Side chains at the interface of an antibody and a HicB-like antitoxin

The target, from a bacterial protein with a HicB-like antitoxin domain: MVKKLEKKVYQYTAVFEESSKNGGFTAIIPALPGCISEGDSFEEAVANIQEAASLYLETMKNTKPEDQSVIVAPVKVRV

The starting binder, an antibody Fv: VH: EVTLKESGPALVKPTQTLTLTCTFSGFSLSTSRIDVGWIRQPPGKALEWLANIYPSDKKSYNPSLKNRLTISKDTSKNQVVLTMTNMDPVDTATYYCARLFSVFLLVWGQGTMVTVSS VL: DIQMTQSPSSLSASVGDRVTITCLASEDNSYGFAWYQQKPGKAPKLLIYAASELLSGVPSRFSGSGSGTDYTLTISSLQPEDFATYYCQQYSDRLWTFGGGTKVEIK

Predicted complex (target, then binder):
Amino acid sequence: MVKKLEKKVYQYTAVFEESSKNGGFTAIIPALPGCISEGDSFEEAVANIQEAASLYLETMKNTKPEDQSVIVAPVKVRV
Amino acid sequence: EVTLKESGPALVKPTQTLTLTCTFSGFSLSTSRIDVGWIRQPPGKALEWLANIYPSDKKSYNPSLKNRLTISKDTSKNQVVLTMTNMDPVDTATYYCARLFSVFLLVWGQGTMVTVSS
Amino acid sequence: DIQMTQSPSSLSASVGDRVTITCLASEDNSYGFAWYQQKPGKAPKLLIYAASELLSGVPSRFSGSGSGTDYTLTISSLQPEDFATYYCQQYSDRLWTFGGGTKVEIK
Repeated sequence: MVKKLEKKVYQYTAVFEESSKNGGFTAIIPALPGCISEGDSFEEAVANIQEAASLYLETMKNTKPEDQSVIVAPVKVRV
Repeated sequence: EVTLKESGPALVKPTQTLTLTCTFSGFSLSTSRIDVGWIRQPPGKALEWLANIYPSDKKSYNPSLKNRLTISKDTSKNQVVLTMTNMDPVDTATYYCARLFSVFLLVWGQGTMVTVSS
Repeated sequence: DIQMTQSPSSLSASVGDRVTITCLASEDNSYGFAWYQQKPGKAPKLLIYAASELLSGVPSRFSGSGSGTDYTLTISSLQPEDFATYYCQQYSDRLWTFGGGTKVEIK
């Protein structure tokens, strides 16, 4: 008999920055201090930050803040 | 408890290829999602990052050494392998492997000293 | 190859002193910034990550801070076991760089 384990899905906002020096992307999750990953493409960086966040939460003892209602938008600034 | 141990030759001649092995205990590379890095430290000098390998088999190399470095996994032996070509006396250092936590070096091996001389 | 500037390169202090070590990073990226302790003949040990986050099991007398490119490790009351060399490290733009180290000697 197989025991089914229920997993909760958590949502976090990730921020991606394209590397002009070395190519690819880096990613961070602001709600998880120090949670950083990278990839050679945007899609790879997305997959990698998801994995990094999962490991981060497993390592840092189950504090799982939800990153709800976060909006990221461009703004124009006159300087 | 996860531990790492470096192994390889203590002495290498100039121009030869160095092969270092990081062996893991307390978990399995085939089932565990861990990031592994290699760092070196010349005697009395600062740390220098060499390369990382990720569960996806993605690899990152120090650009100043990229042409000389190859990092790989051997999951059947529970090992990560670093190869460095064309060794020179300036490459004399203690070589460490480490488990990453995000981009930080969380669990380090004890290190292995490699001397490059004739 | 630009390395981080870590200062001082060495210092001597008494037990109980407040010790401050600084690191000038090449990039404004505190999220990827860390401090390590290395005792003679041993591997480095992570103390602080993300500039100010104290790793579990590290004594609370250690603290980190940083703004822009300036980062600081503080030992609020130096203990005999704190004799070591300290290294800063930054991850930025897919590169890992380390400071030159600060050797702390106990008088």

The site spans helical residues (N48, E51, L55, Y56, T59), strand residues (S19, T26, I28, I36, E38) and loops (N22, P30, P33, G34, D40, M60). Target residues carry no prefix, while H: and L: mark the binder's heavy and light chains, each numbered sequentially. All structures and binding changes here are computed predictions, with nothing measured in the lab. Each candidate is built on the best design so far, the baseline, and compared with it.

The first candidate is H:S60G/H:S102G/H:F104L. Initially, H:S60 hydrogen-bonds to E38, H:S102 hydrogen-bonds to the backbone of G34 and I36, and H:F104 rests on G34. The model suggests that these substitutions leave affinity lower than before. No reliable bound arrangement emerges. Losing the serine hydroxyls may matter, but the three effects cannot be separated.

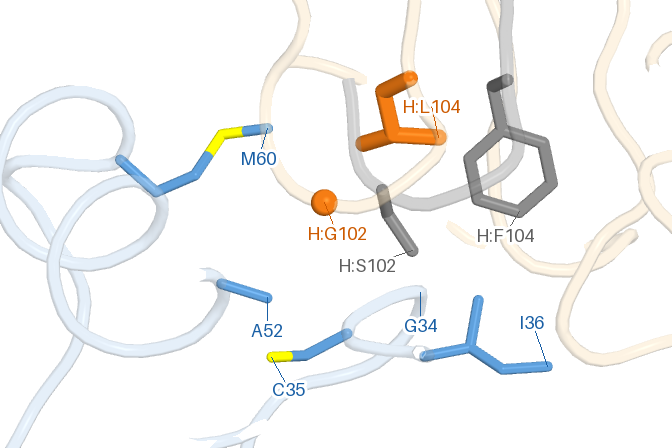
H:S102G/H:F104L near G34 and I36, with old side chains in gray, new ones in orange and target residues in blue. These views use one predicted model apiece and draw its polar contacts as dashes; the description keeps to bonds found in a majority of the models.

H:R33K replaces a CDR-H1 arginine that lies against E51, hydrogen-bonds to S54 and forms a salt bridge with E58. Predicted affinity after the substitution is about unchanged. Lysine still lies against E51 and now pairs with its charge, so one salt bridge may compensate for another.

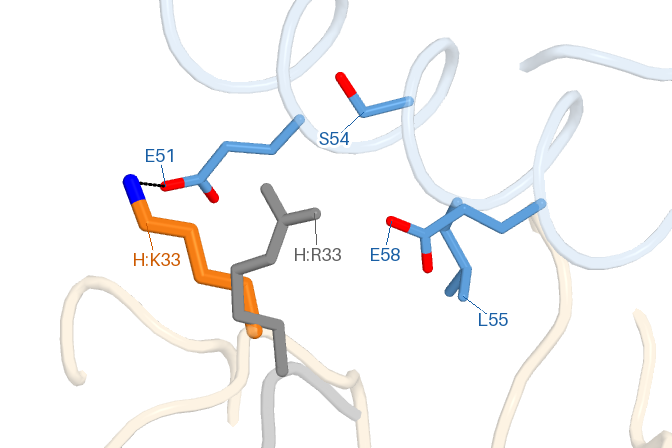
H:R33K with E51, S54 and E58.

L:R94G removes a CDR-L3 side chain that forms salt bridges with E38 and D40 and hydrogen-bonds to the G23 backbone. With glycine present, the binder's grip is expected to hold. The glycine backbone hydrogen-bonds to E38, and L:Y91 gains packing against that residue, which may offset the losses.

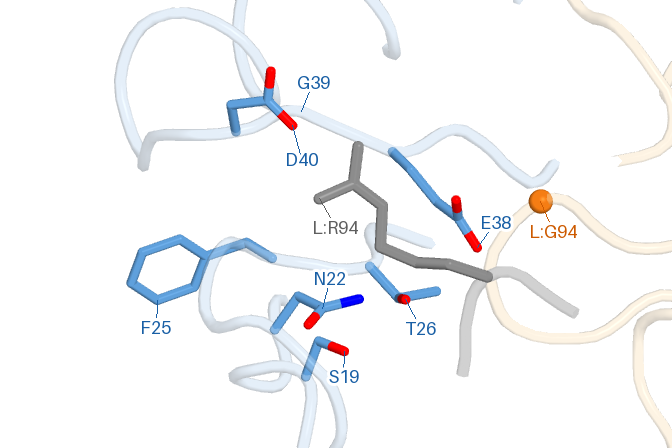
L:R94G with N22, E38 and D40.

L:Y49T shortens a framework residue that touches M60. The model suggests that this leaves affinity about where it was. Threonine makes no lasting contact, while H:F101 picks up L55. The tyrosine's contribution appears small or replaceable in this setting.

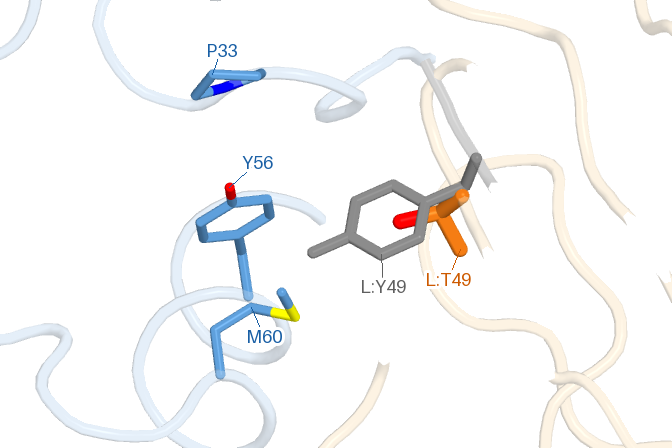
L:Y49T with P33, Y56 and M60.

H:S56T adds a methyl group to a CDR-H2 serine that only grazes N48. Computed affinity afterward is essentially the same. Threonine does hydrogen-bond to N48, but such a bond may gain little over the bonds to water that it replaces.

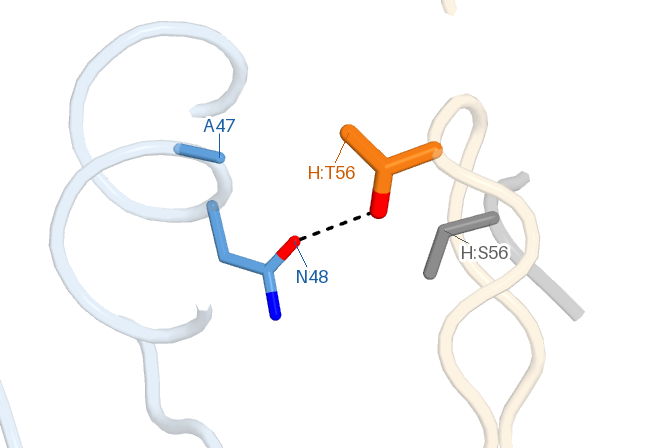
H:S56T beside A47 and N48.

L:E53G removes a CDR-L2 side chain that rests against P33. With this substitution in place, the predicted hold stays much as it was. Glycine has no persistent contact with the target, suggesting that the glutamate's packing is worth little.

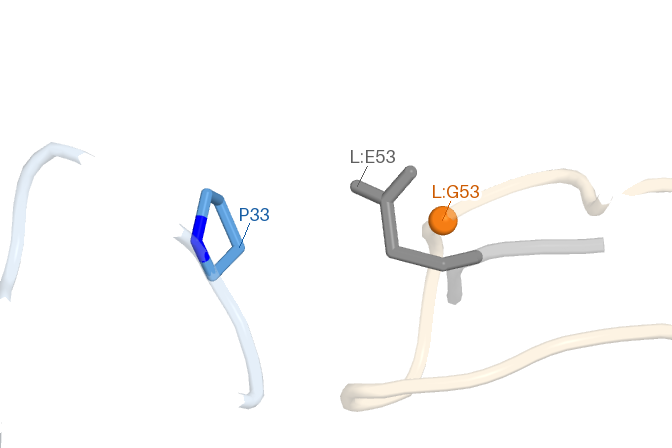
L:E53G beside P33.

L:E53W swaps the same glutamate beside P33 for a large aromatic residue. The model again puts affinity near the baseline. Tryptophan touches P33 and nothing more, so the position seems indifferent to size. The starting design remains the baseline.

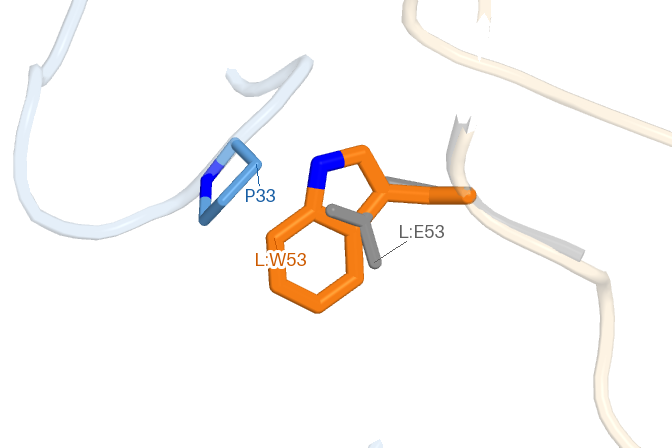
L:E53W beside P33.

H:F101V changes a CDR-H3 phenylalanine that sits against Y56, T59 and M60. Predicted affinity after the substitution is improved. Valine keeps all three partners and adds L55, so a compact hydrophobic group probably fits this largely helical surface better. Elsewhere, H:K58 gains a salt bridge with E44 and L:Y49 meets Y56, while L:D93 loses its bond to S19 and L:R94 its salt bridge with E38. This candidate becomes the baseline.

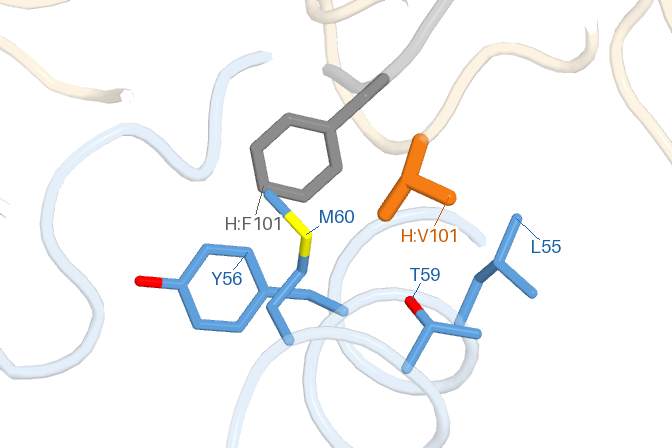
H:F101V with L55, Y56, T59 and M60.

L:Y31L replaces a CDR-L1 tyrosine that now lies on I28 and I36. With leucine present, the grip is expected to stay about level. Leucine keeps I36 and trades I28 for T26, apparently an even exchange of packing.

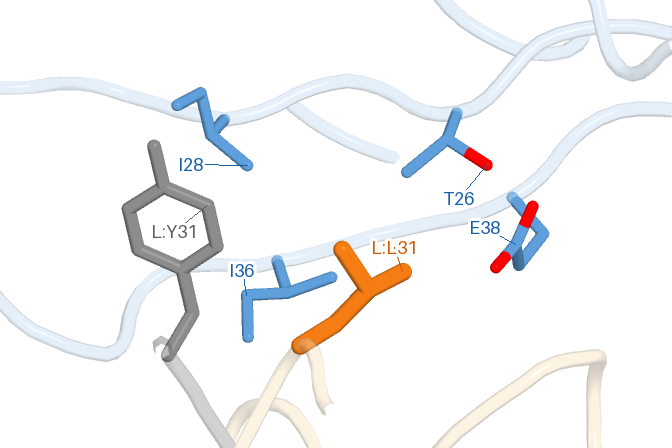
L:Y31L with T26, I28 and I36.

Next comes H:K58H/H:S102M/L:Y91E. In the baseline, H:K58 pairs with D40 and E44, H:S102 bonds to the backbone of G34 and I36, and L:Y91 touches I36 and hydrogen-bonds to E38. The model suggests that the combination leaves affinity far lower, and it cannot place the binder with confidence. Methionine lacks the serine hydroxyl, and glutamate brings negative charge toward E38. Either could hurt, as could losing the lysine.

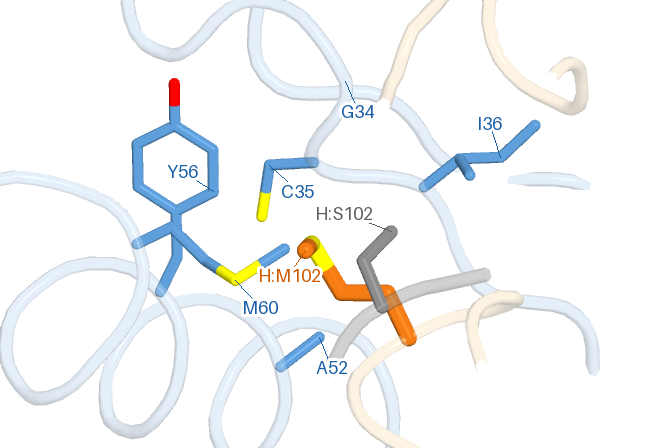
H:S102M with G34, I36 and Y56.

H:S102Y/L:G32F/L:R94Q alters the same backbone-binding serine, a glycine that brushes I36, and an arginine that contacts E38, D40 and the G39 backbone. Predicted affinity is sharply reduced. Again there is no trustworthy complex to inspect. Two new rings near I36 may crowd the interface, although no single substitution can be blamed.

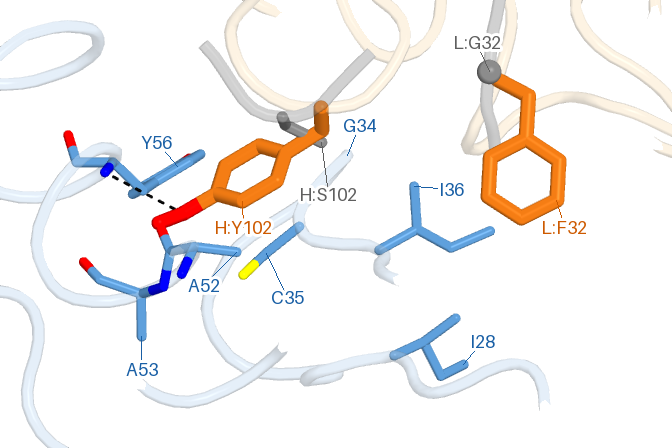
H:S102Y/L:G32F with I28, G34 and I36.

H:S60R replaces a CDR-H2 serine that has no stable target contact in the current baseline. Provided arginine is present, the hold is predicted to tighten greatly. It forms salt bridges with both E38 and D40, and its length and charge probably let it engage an acidic patch that serine cannot. H:K58 shifts from D40 and E44 to E38, L:Y91 loses its hydrogen bond to E38, and L:D93 regains S19. H:S60R joins H:F101V in the baseline.

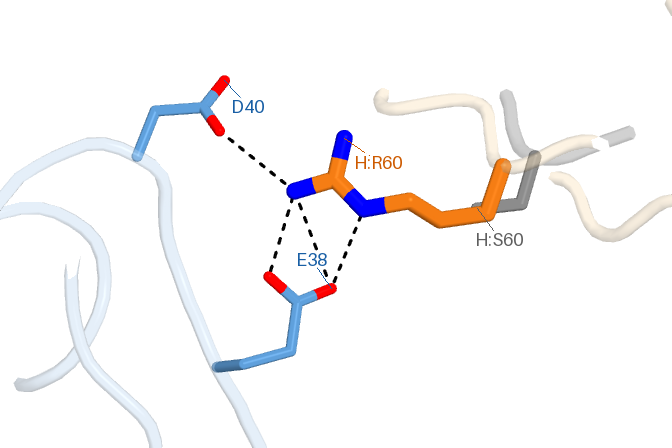
H:S60R with E38 and D40.

L:Y91L changes the CDR-L3 tyrosine that lies against I36. The model suggests that this leaves affinity much lower than before. Leucine only skims T26 and I36, and H:K58 loses its bonds to E38. The ring seems to supply packing that leucine cannot, and may also help position the neighboring contacts.

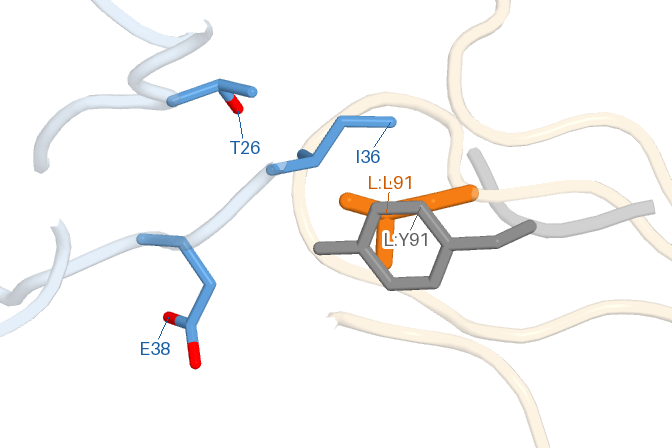
L:Y91L with T26, I36 and E38.

L:D93G removes a CDR-L3 aspartate whose side chain hydrogen-bonds to S19 and N22, and whose backbone also bonds to N22. Computed affinity afterward is reduced. Glycine scarcely reaches N22, and a new hydrogen bond from H:R99 to T59 apparently fails to cover the loss.

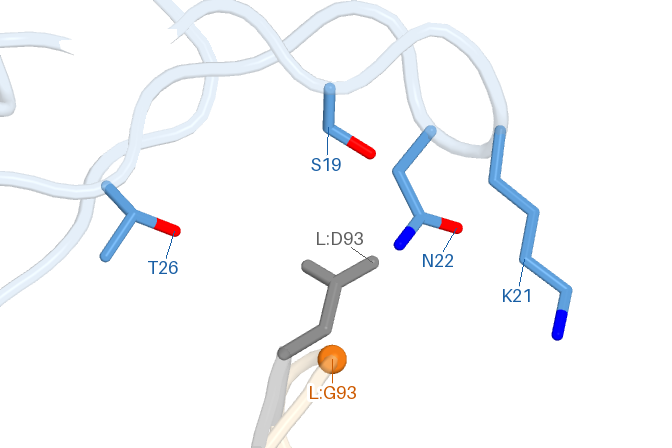
L:D93G with S19 and N22.

L:D93R gives that same partner of S19 and N22 a longer side chain of opposite charge. With arginine present, the hold is expected to loosen greatly. The hydrogen bonds vanish, arginine merely brushes E38, and the salt bridges from H:R33 to E51 and H:K58 to E38 are lost. Both variants point to a need for a short hydrogen-bond acceptor, and arginine's bulk or charge may add further disruption.

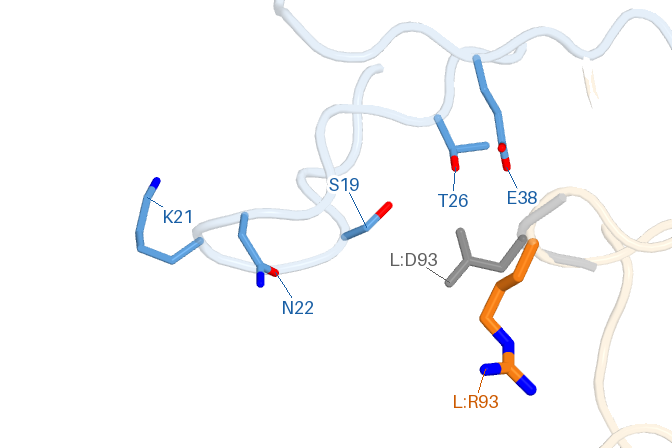
L:D93R with S19, K21, N22 and E38.

H:R33Q/H:K58R/L:Y31W changes an arginine paired with E51, a lysine paired with E38, and a tyrosine lying across I28, P30, G34 and I36. The model suggests that together they leave affinity higher than before. H:Q33 makes only glancing contact with E51 and L55, H:R58 keeps the E38 salt bridge and reaches N48, and L:W31 adds P33 to the tyrosine's partners. Broader packing may explain the gain, but the credit belongs to the set. All three enter the baseline.

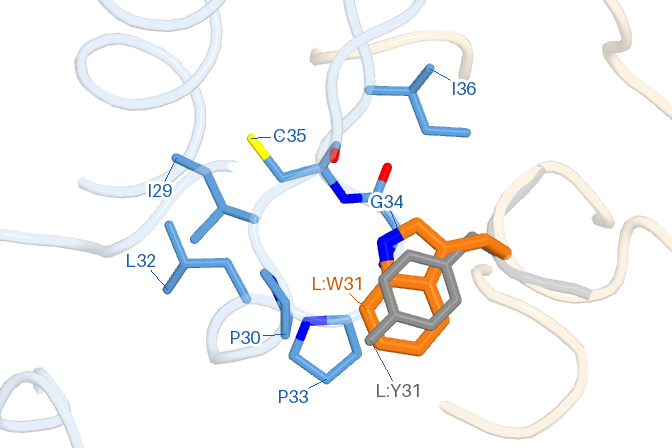
L:Y31W with P30, P33, G34 and I36.

H:F104Y adds a hydroxyl to the CDR-H3 ring that rests on G34. Predicted affinity after the substitution is greatly reduced. Tyrosine gains a hydrogen bond to the G34 backbone and touches M60, yet H:V101 loses T59 and L:W31 loses P30 and P33. Accommodating the hydroxyl may disturb packing that is worth more than the added bond. The baseline keeps phenylalanine.

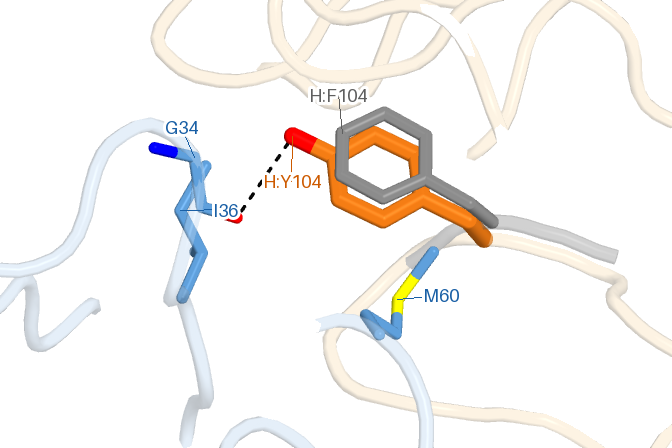
H:F104Y with G34, I36 and M60.

The best design overall carries H:R33Q/H:K58R/H:S60R/H:F101V/L:Y31W. It has a confidently modelled interface and is predicted to bind far better than the start.

Its sequence: VH: EVTLKESGPALVKPTQTLTLTCTFSGFSLSTSQIDVGWIRQPPGKALEWLANIYPSDRKRYNPSLKNRLTISKDTSKNQVVLTMTNMDPVDTATYYCARLVSVFLLVWGQGTMVTVSS VL: DIQMTQSPSSLSASVGDRVTITCLASEDNSWGFAWYQQKPGKAPKLLIYAASELLSGVPSRFSGSGSGTDYTLTISSLQPEDFATYYCQQYSDRLWTFGGGTKVEIK

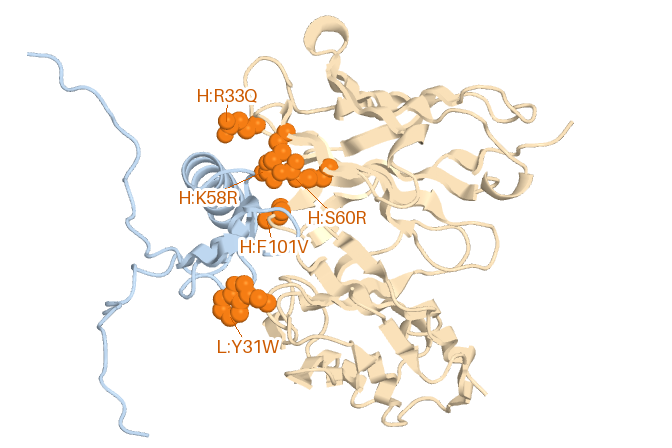
The whole final complex, with the target in pale blue, the binder in pale orange and side chains that differ from the start as orange spheres.

Against this target, the predictions favor long, positive side chains facing E38 and D40. Arginine at H:60 has the clearest support. Those at H:58 and L:94 share the patch, although L:R94 is dispensable in the starting design. The nonpolar surfaces call for different shapes: compact valine at H:101 against L55, Y56, T59 and M60, tyrosine at L:91 against I36, and phenylalanine at H:104 against G34. Tryptophan at L:31 covers P30 and P33, with support only as part of a combination.

For hydrogen bonds, the predictions favor aspartate at L:93 facing S19 and N22, and probably serine at H:102 facing the backbone of G34 and I36, though that serine is never varied alone. They argue against glycine or arginine at L:93, leucine at L:91, a hydroxyl on the H:104 ring, and combinations that put bulk at H:102. The substitutions tried at H:56, L:49 and L:53 make little predicted difference.